User: What is the target, and where does the binder sit?

Reply: It is RuvC, a bacterial nuclease that cuts Holliday junctions. A helical minibinder lies across several of its helices and an adjoining strand and loop.

User: Here are the sequences.

Target: MLVLGIDPGTATTGYGFLEAHPDGSFSAVAYGVILTPAKTPLPERLLLLHQRLQELLQRYPPQGAAVEKLFFQRNVTTAMSVGQARGVVLLALAQHNIPVAEYTPNEVKMAVTGYGSAGKAQMQRMVKMLLGLEDIPKPDDAADALAVALCHAQHLRWHAHSEILESG

Starting binder: QEELMEALIYVEQAILFAIVLADEERIAESGGGEDAAEKDRQMREFVRELQKEFFPFQEHMIELAAQQ

Backbone model:
């Protein structure tokens, strides 16, 4: 089962594709960032983000995607930038008929570490270990996206299994 | 059912987290190099084997709860 996690931002959007294997293990398929030039007008940056997402979704068609919920926004400018990028991400996913889920930062930490107060370095090491990677995935935005993907993959795996048992 | 599934995920991840934290100390005591890389590889394999054990256990627990 191919699952996508996204960490949206206008300048930098993190993405992580993982395979949830039938045996209970996970592996990374592709991860990285989409960068948009700072000297480019916002509409063109959002168009570039959308075009790069379309290319990724065509190459790696996921069965489900997840984005982190907007939570505790202290900076209005940052909140607006994240919201604009997030809207582009949701549009691209809808165009591909990909179901989308949202998770709070605490839900992601709980699903990755079982500990809602886990630090960033601890989260990154768990992402590495859960995906069997030789190195901590970089940059940080890609690791964050993979954490969101891991959270969603575990919930999707259980929803699919629960539906089979209930229908059987 | 969903509350049971989330509880199982969180407990299993907490177990893995505790193991990974303890392994960080073991690797740090090694002083780096080839020995640290081999210990890291061993831990990655151990985590993968635990993931494979947790999944059938979760399925069994859900099946038992459904039969009650």
């Amino acid at each position: 089962m191919l699952v996508l996690g996204i960490d949206p931002g206008t300048a930098t959007t993190g993405y992580g594709f993982l395979e949830a294997h039938p045996d209970g293990s996970f592996s990374a398929v592709a991860y990285g960032v989409i960068l948009t030039p700072a000297k480019t007008p916002l509409p063109e940056r959002l168009l570039l983000l959308h075009q790069r997402l379309q290319e990724l979704l065509q190459r790696y068609p996921p069965q489900g995607a997840a984005v982190e919920k907007l939570f505790f926004q202290r900076n209005v400018t940052t909140a607006m930038s994240v919201g604009q990028a997030r809207g582009v991400v949701l549009l691209a996913l809808a165009q591909h008929n990909i179901p989308v889920a949202e998770y709070t930062p605490n839900e992601v930490k709980m699903a990755v570490t079982g500990y809602g107060s886990a630090g960033k370095a601890q989260m990154q090491r768990m992402v590495k270990m859960l995906l069997g990677l030789e190195d901590i995935p970089k940059p940080d935005d890609a690791a964050d996206a993979l954490a969101v993907a891991l959270c969603h993959a575990q919930h999707l795996r259980w929803h699919a299994h629960s539906e089979i048992l209930e229908s059987g | 059912q969903e509350e049971l599934m989330e509880a199982l995920i969180y407990v299993e991840q907490a177990i893995l987290f505790a193991i990974v934290l303890a392994d960080e100390e073991r690797i740090a005591e090694s002083g780096g190099g080839e020995d640290a890389a081999e210990k890291d590889r061993q831990m990655r394999e151990f985590v993968r084997e635990l993931q494979k054990e947790f999944f059938p256990f979760q399925e069994h627990m859900i099946e038992l709860a459904a039969q009650q």

How should I read the outcomes?

Reply: All structures and effects here are model predictions, untested by experiment. Each step alters the binder and is compared with the baseline, the best design so far.

User: What about tyrosine 10 to aspartate with phenylalanine 17 to tryptophan?

Reply: This is expected to hurt badly. In the binder's first helix, Tyr10 rests on target Met110 and Ala111, and Phe17 on target Thr113, Tyr115, Gln122 and Met126. The variant has no reliable placement. Either the new charge or the larger ring could be responsible.

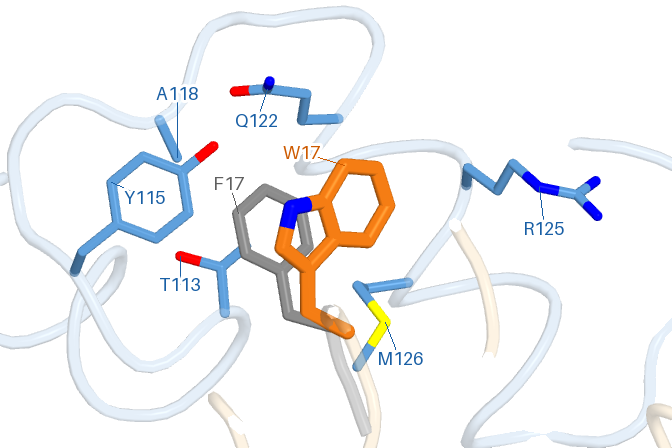
Phenylalanine 17 to tryptophan near target Thr113, Tyr115, Gln122 and Met126, with the old side chain gray, the new orange and target residues blue. Here and below, any dashes link polar atoms that lie close in one sampled model; only those that persist from model to model count as bonds in the text.

User: Glutamate 63 to leucine?

Reply: Little change is expected. Both side chains touch target Leu165 from the second helix, so the charge seems dispensable.

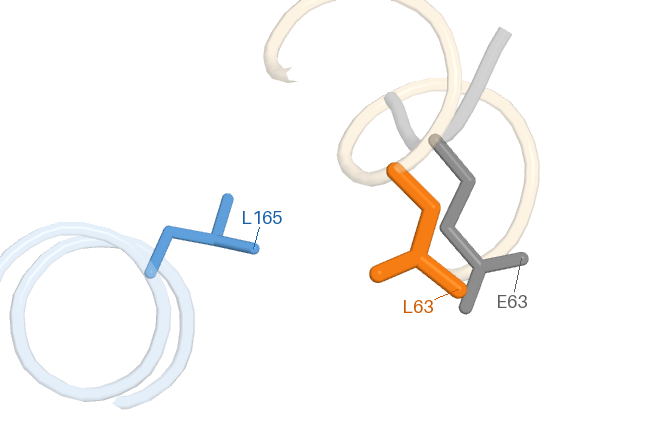
Glutamate 63 to leucine beside target Leu165.

User: Alanine 14 to histidine, leucine 21 to threonine and glutamate 59 to asparagine?

Reply: The expected effect is neutral. His14 adds a hydrogen bond to the target's Gly114 backbone, Thr21 loses a faint touch on target Gln122, and Asn59 still meets target His161.

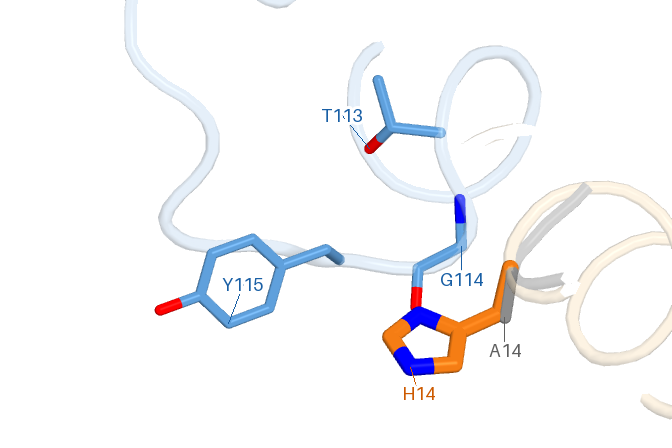
Alanine 14 to histidine near target Thr113, Gly114 and Tyr115.

User: Glutamate 59 to tyrosine with glutamate 63 to glutamine?

Reply: Again, no real change is expected. Tyr59 reaches target Leu165 as well as His161, and Gln63 stays on Leu165. Elsewhere, binder Glu24 loses its salt bridge to target Arg125.

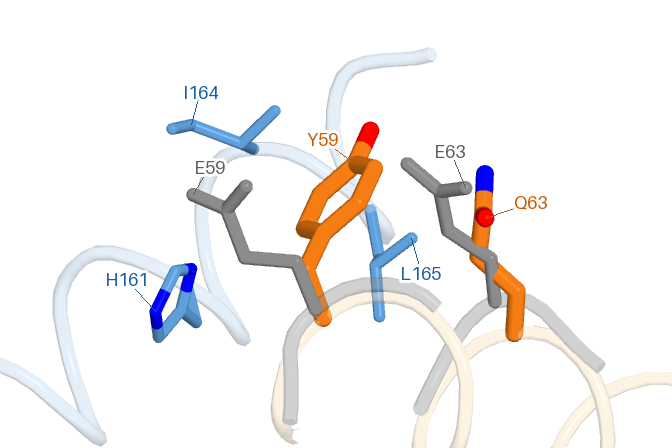
Glutamate 59 to tyrosine and glutamate 63 to glutamine near target His161 and Leu165.

User: Isoleucine 9 to valine with arginine 44 to glutamine?

Reply: These are expected to make little difference. Val9 keeps target Gln154 and adds Trp158. Gln44 gives up target Glu134 but hydrogen-bonds to the backbone of Lys128 and Leu133, perhaps an even trade.

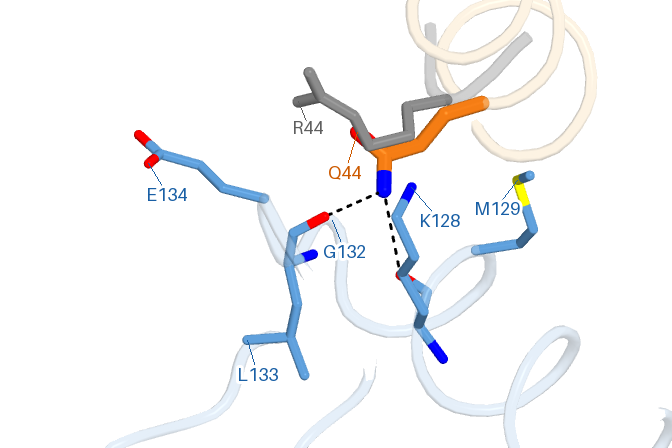
Arginine 44 to glutamine near target Lys128, Met129, Leu133 and Glu134.

User: Glutamate 2 to lysine?

Reply: No appreciable effect is expected. Glu2 only grazes target His159, and Lys2 makes no lasting contact.

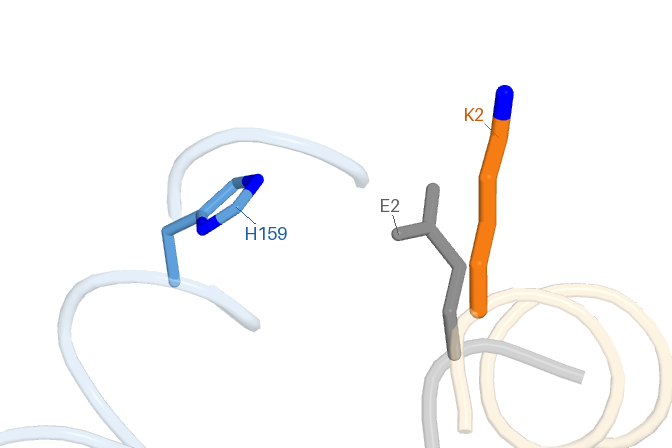
Glutamate 2 to lysine near target His159.

User: Glutamate 2 to leucine, tyrosine 10 to glutamate and glutamate 24 to isoleucine?

Reply: Together they are expected to hurt severely. No dependable pose remains. Isoleucine cannot keep Glu24's salt bridge to target Arg125, but that bridge has vanished harmlessly before. The likelier culprit, though not isolated, is another acid replacing Tyr10 against nonpolar target Met110 and Ala111.

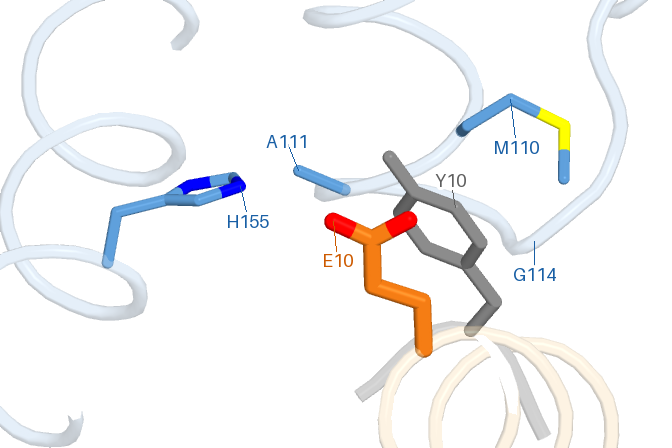
Tyrosine 10 to glutamate, overlaid on the earlier pose, near target Met110 and Ala111.

User: Glutamine 13 to alanine?

Reply: This substitution is expected to help, and joins the baseline. Ala13 keeps target Val112 and Thr113 but releases Ala111. Binder Ile9 now reaches target Ala111 and His155, while binder Ala14 loses its backbone hydrogen bond to target Thr113. A smaller side chain probably lets the helix settle more comfortably.

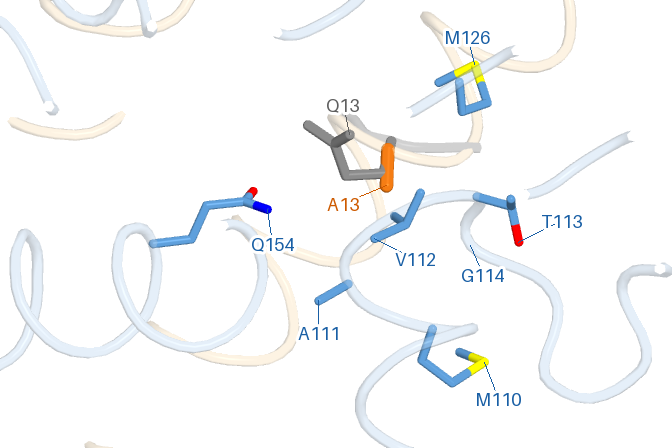
Glutamine 13 to alanine near target Ala111, Val112 and Thr113.

User: Tyrosine 10 to phenylalanine?

Reply: It is expected to leave things level. The ring still covers target Met110 and Ala111, suggesting the hydroxyl is unnecessary.

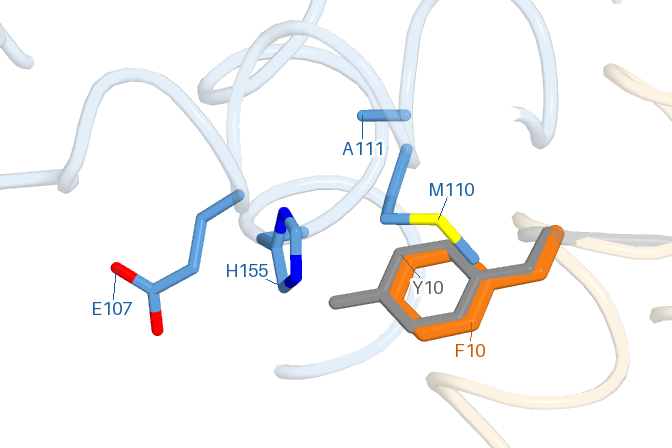
Tyrosine 10 to phenylalanine near target Met110 and Ala111.

User: Phenylalanine 55 to glycine?

Reply: That is expected to hurt. From the second helix, Phe55 lies against target Asp23, Gly24, Arg157 and Trp158. Glycine holds none of these contacts and may also loosen the helix.

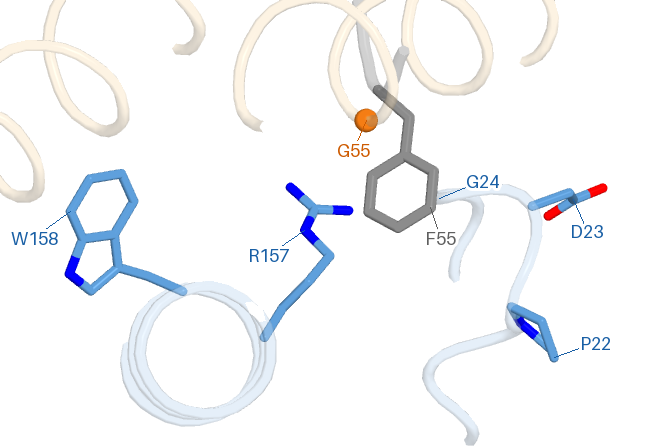
Phenylalanine 55 to glycine near target Asp23, Gly24, Arg157 and Trp158.

User: Alanine 13 to histidine with glutamate 59 to glutamine?

Reply: The pair is expected to hurt greatly. His13 gains hydrogen bonds to target Gln154 and the Ala111 and Val112 backbone, yet binder Ile9 loses target Ala111 and His155. Gln59 leaves target Trp158 and only brushes His161. Crowding at 13 is plausible, since position 59 has tolerated other changes, but neither is tested alone.

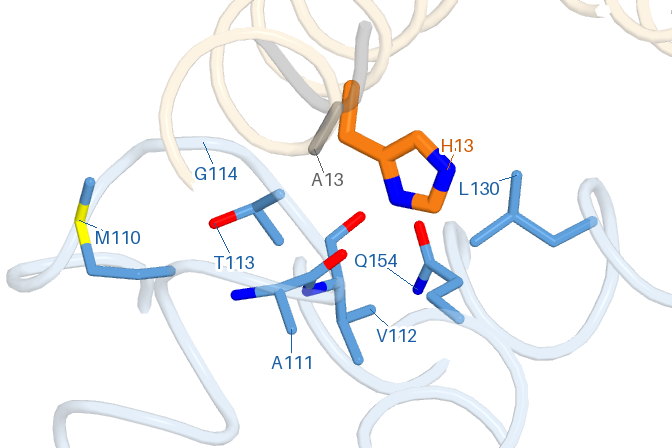
Alanine 13 to histidine near target Ala111, Val112, Thr113 and Gln154.

User: Glutamate 6 to aspartate, phenylalanine 17 to alanine and arginine 44 to lysine?

Reply: This step is expected to hurt heavily. Asp6 trades proximity to like-charged target Glu107 for a hydrogen bond to His155, and Lys44 keeps arginine's contacts except target Glu134. Ala17 loses target Tyr115 and Gln122, so the missing ring is the main suspect.

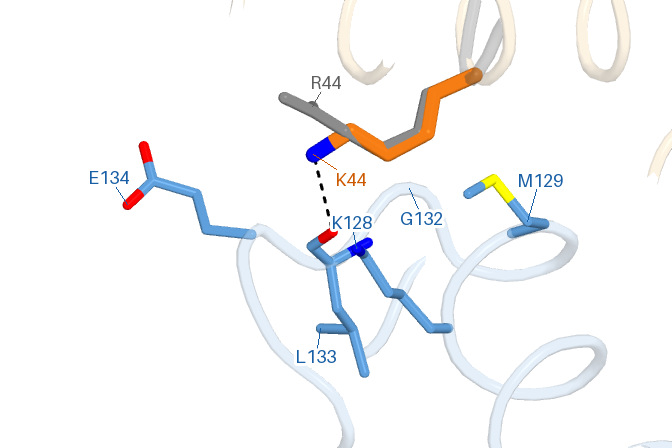
Arginine 44 to lysine near target Met129, Gly132, Leu133 and Glu134.

User: Phenylalanine 55 to threonine?

Reply: This is expected to hurt. Threonine only skims target Gly24, Arg157 and Trp158, apparently too short to fill the ring's space.

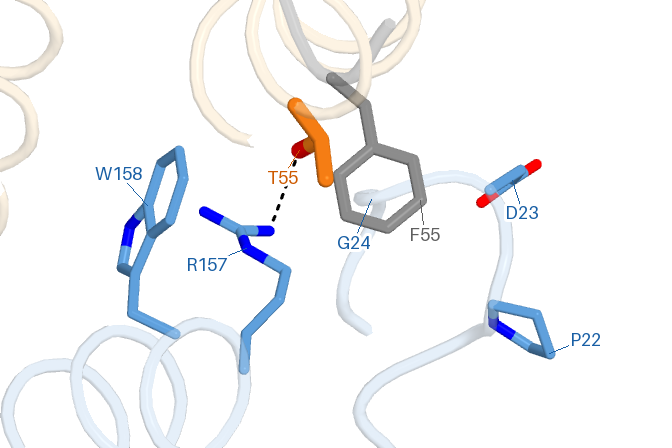
Phenylalanine 55 to threonine near target Gly24, Arg157 and Trp158.

User: Glutamine 1 to methionine with methionine 5 to isoleucine?

Reply: They are expected to help, and both enter the baseline. Met1 reaches target Ser162, where Gln1 had no stable contact. Ile5 keeps target Trp158 and adds His159. Extra nonpolar packing at the binder's tip may explain the gain, though the contributions cannot be separated.

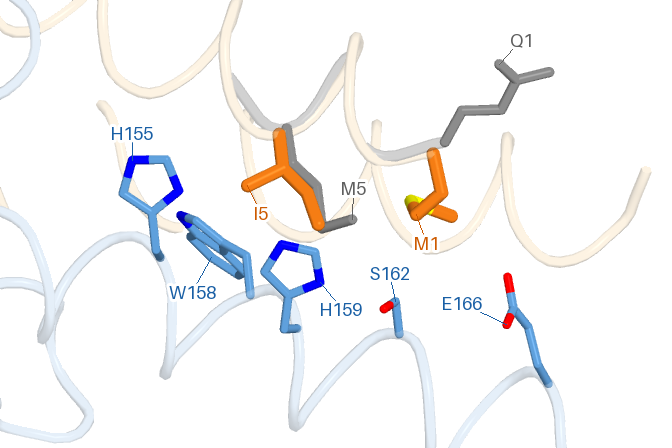
Glutamine 1 to methionine and methionine 5 to isoleucine near target Trp158, His159 and Ser162.

User: Glutamate 12 to aspartate?

Reply: It is expected to hurt. A faint contact with target Gln154 disappears, binder Ile9 loses target Trp158, and binder Ile62 loses target His161. The local contact hardly explains this; aspartate's poorer fit in helices might.

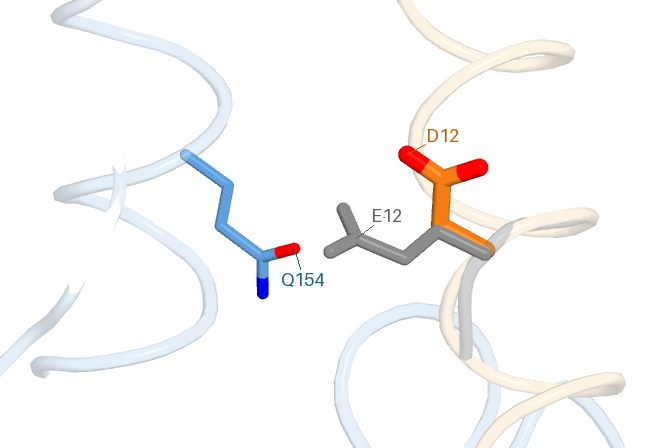
Glutamate 12 to aspartate near target Gln154.

User: Methionine 43 to leucine, glutamine 51 to methionine and phenylalanine 55 to histidine?

Reply: The trio is expected to help, and becomes part of the baseline. Leu43 stays on target Met129. Met51 exchanges glutamine's Ser25 contact and backbone hydrogen bond on the target for packing against Phe26 and Leu130, which suit a nonpolar partner. His55 keeps a ring in place and hydrogen-bonds to the target's Pro22 backbone. No single substitution can take the credit.

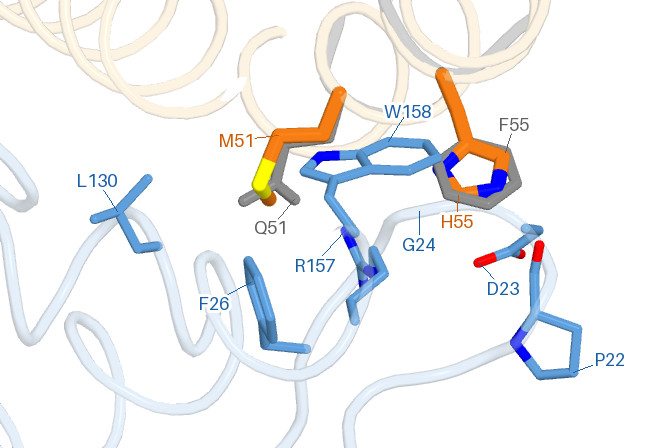
Glutamine 51 to methionine and phenylalanine 55 to histidine near target Pro22, Phe26, Leu130 and Trp158.

User: Leucine 21 to methionine with glutamate 59 to lysine?

Reply: The expected result is about even, so the baseline stands. Met21 leans on target Arg125 instead of grazing Gln122, and Lys59 keeps target Trp158 and His161 despite the reversed charge.

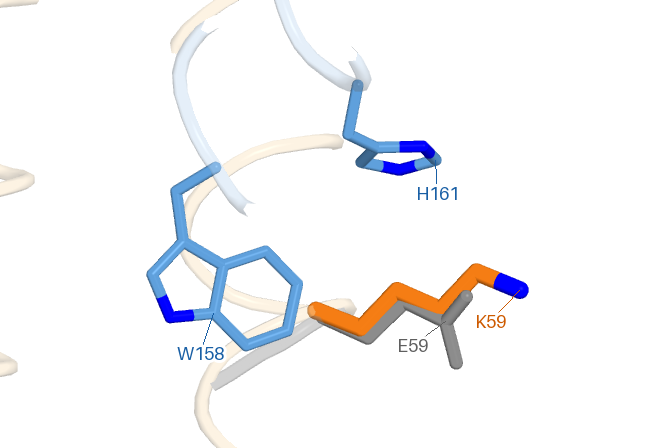
Glutamate 59 to lysine near target Trp158 and His161.

User: Which design comes out best?

Reply: The one carrying Met1, Ile5, Ala13, Leu43, Met51 and His55, predicted to be far better than the start.

Its sequence is: MEELIEALIYVEAAILFAIVLADEERIAESGGGEDAAEKDRQLREFVRELMKEFHPFQEHMIELAAQQ

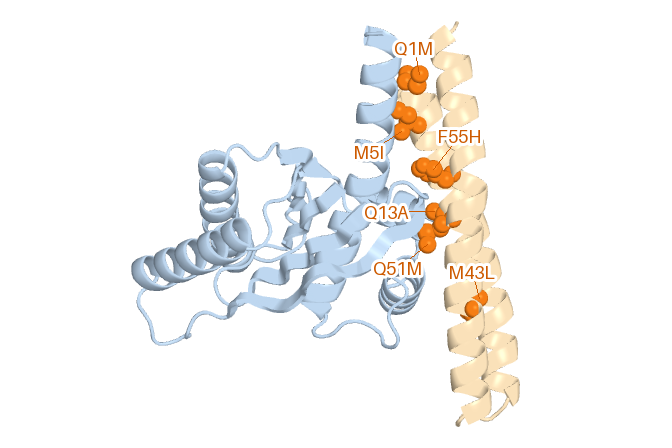
The final complex, with the target pale blue, the binder pale orange and side chains that differ from the start as orange spheres.

User: What does this target want from a binder?

Reply: On the first helix, the predictions favor an aromatic ring at 10 against target Met110 and Ala111, small alanine at 13 against target Val112 and Thr113, and phenylalanine at 17 beside target Tyr115 and Met126. Nonpolar residues at 1, 5 and 9 cover the target helix bearing Trp158.

On the second helix, they favor a ring at 55 between the target's Asp23 loop and Trp158 and, as part of a combined change, nonpolar residues at 43 and 51 against target Met129, Phe26 and Leu130. Positions 2, 21, 59 and 63 appear tolerant.

They disfavor small residues at 55 and aspartate at 12. Acids at 10, bulk at 13 and replacements for Phe17 also look best avoided, though that evidence comes largely from combined substitutions.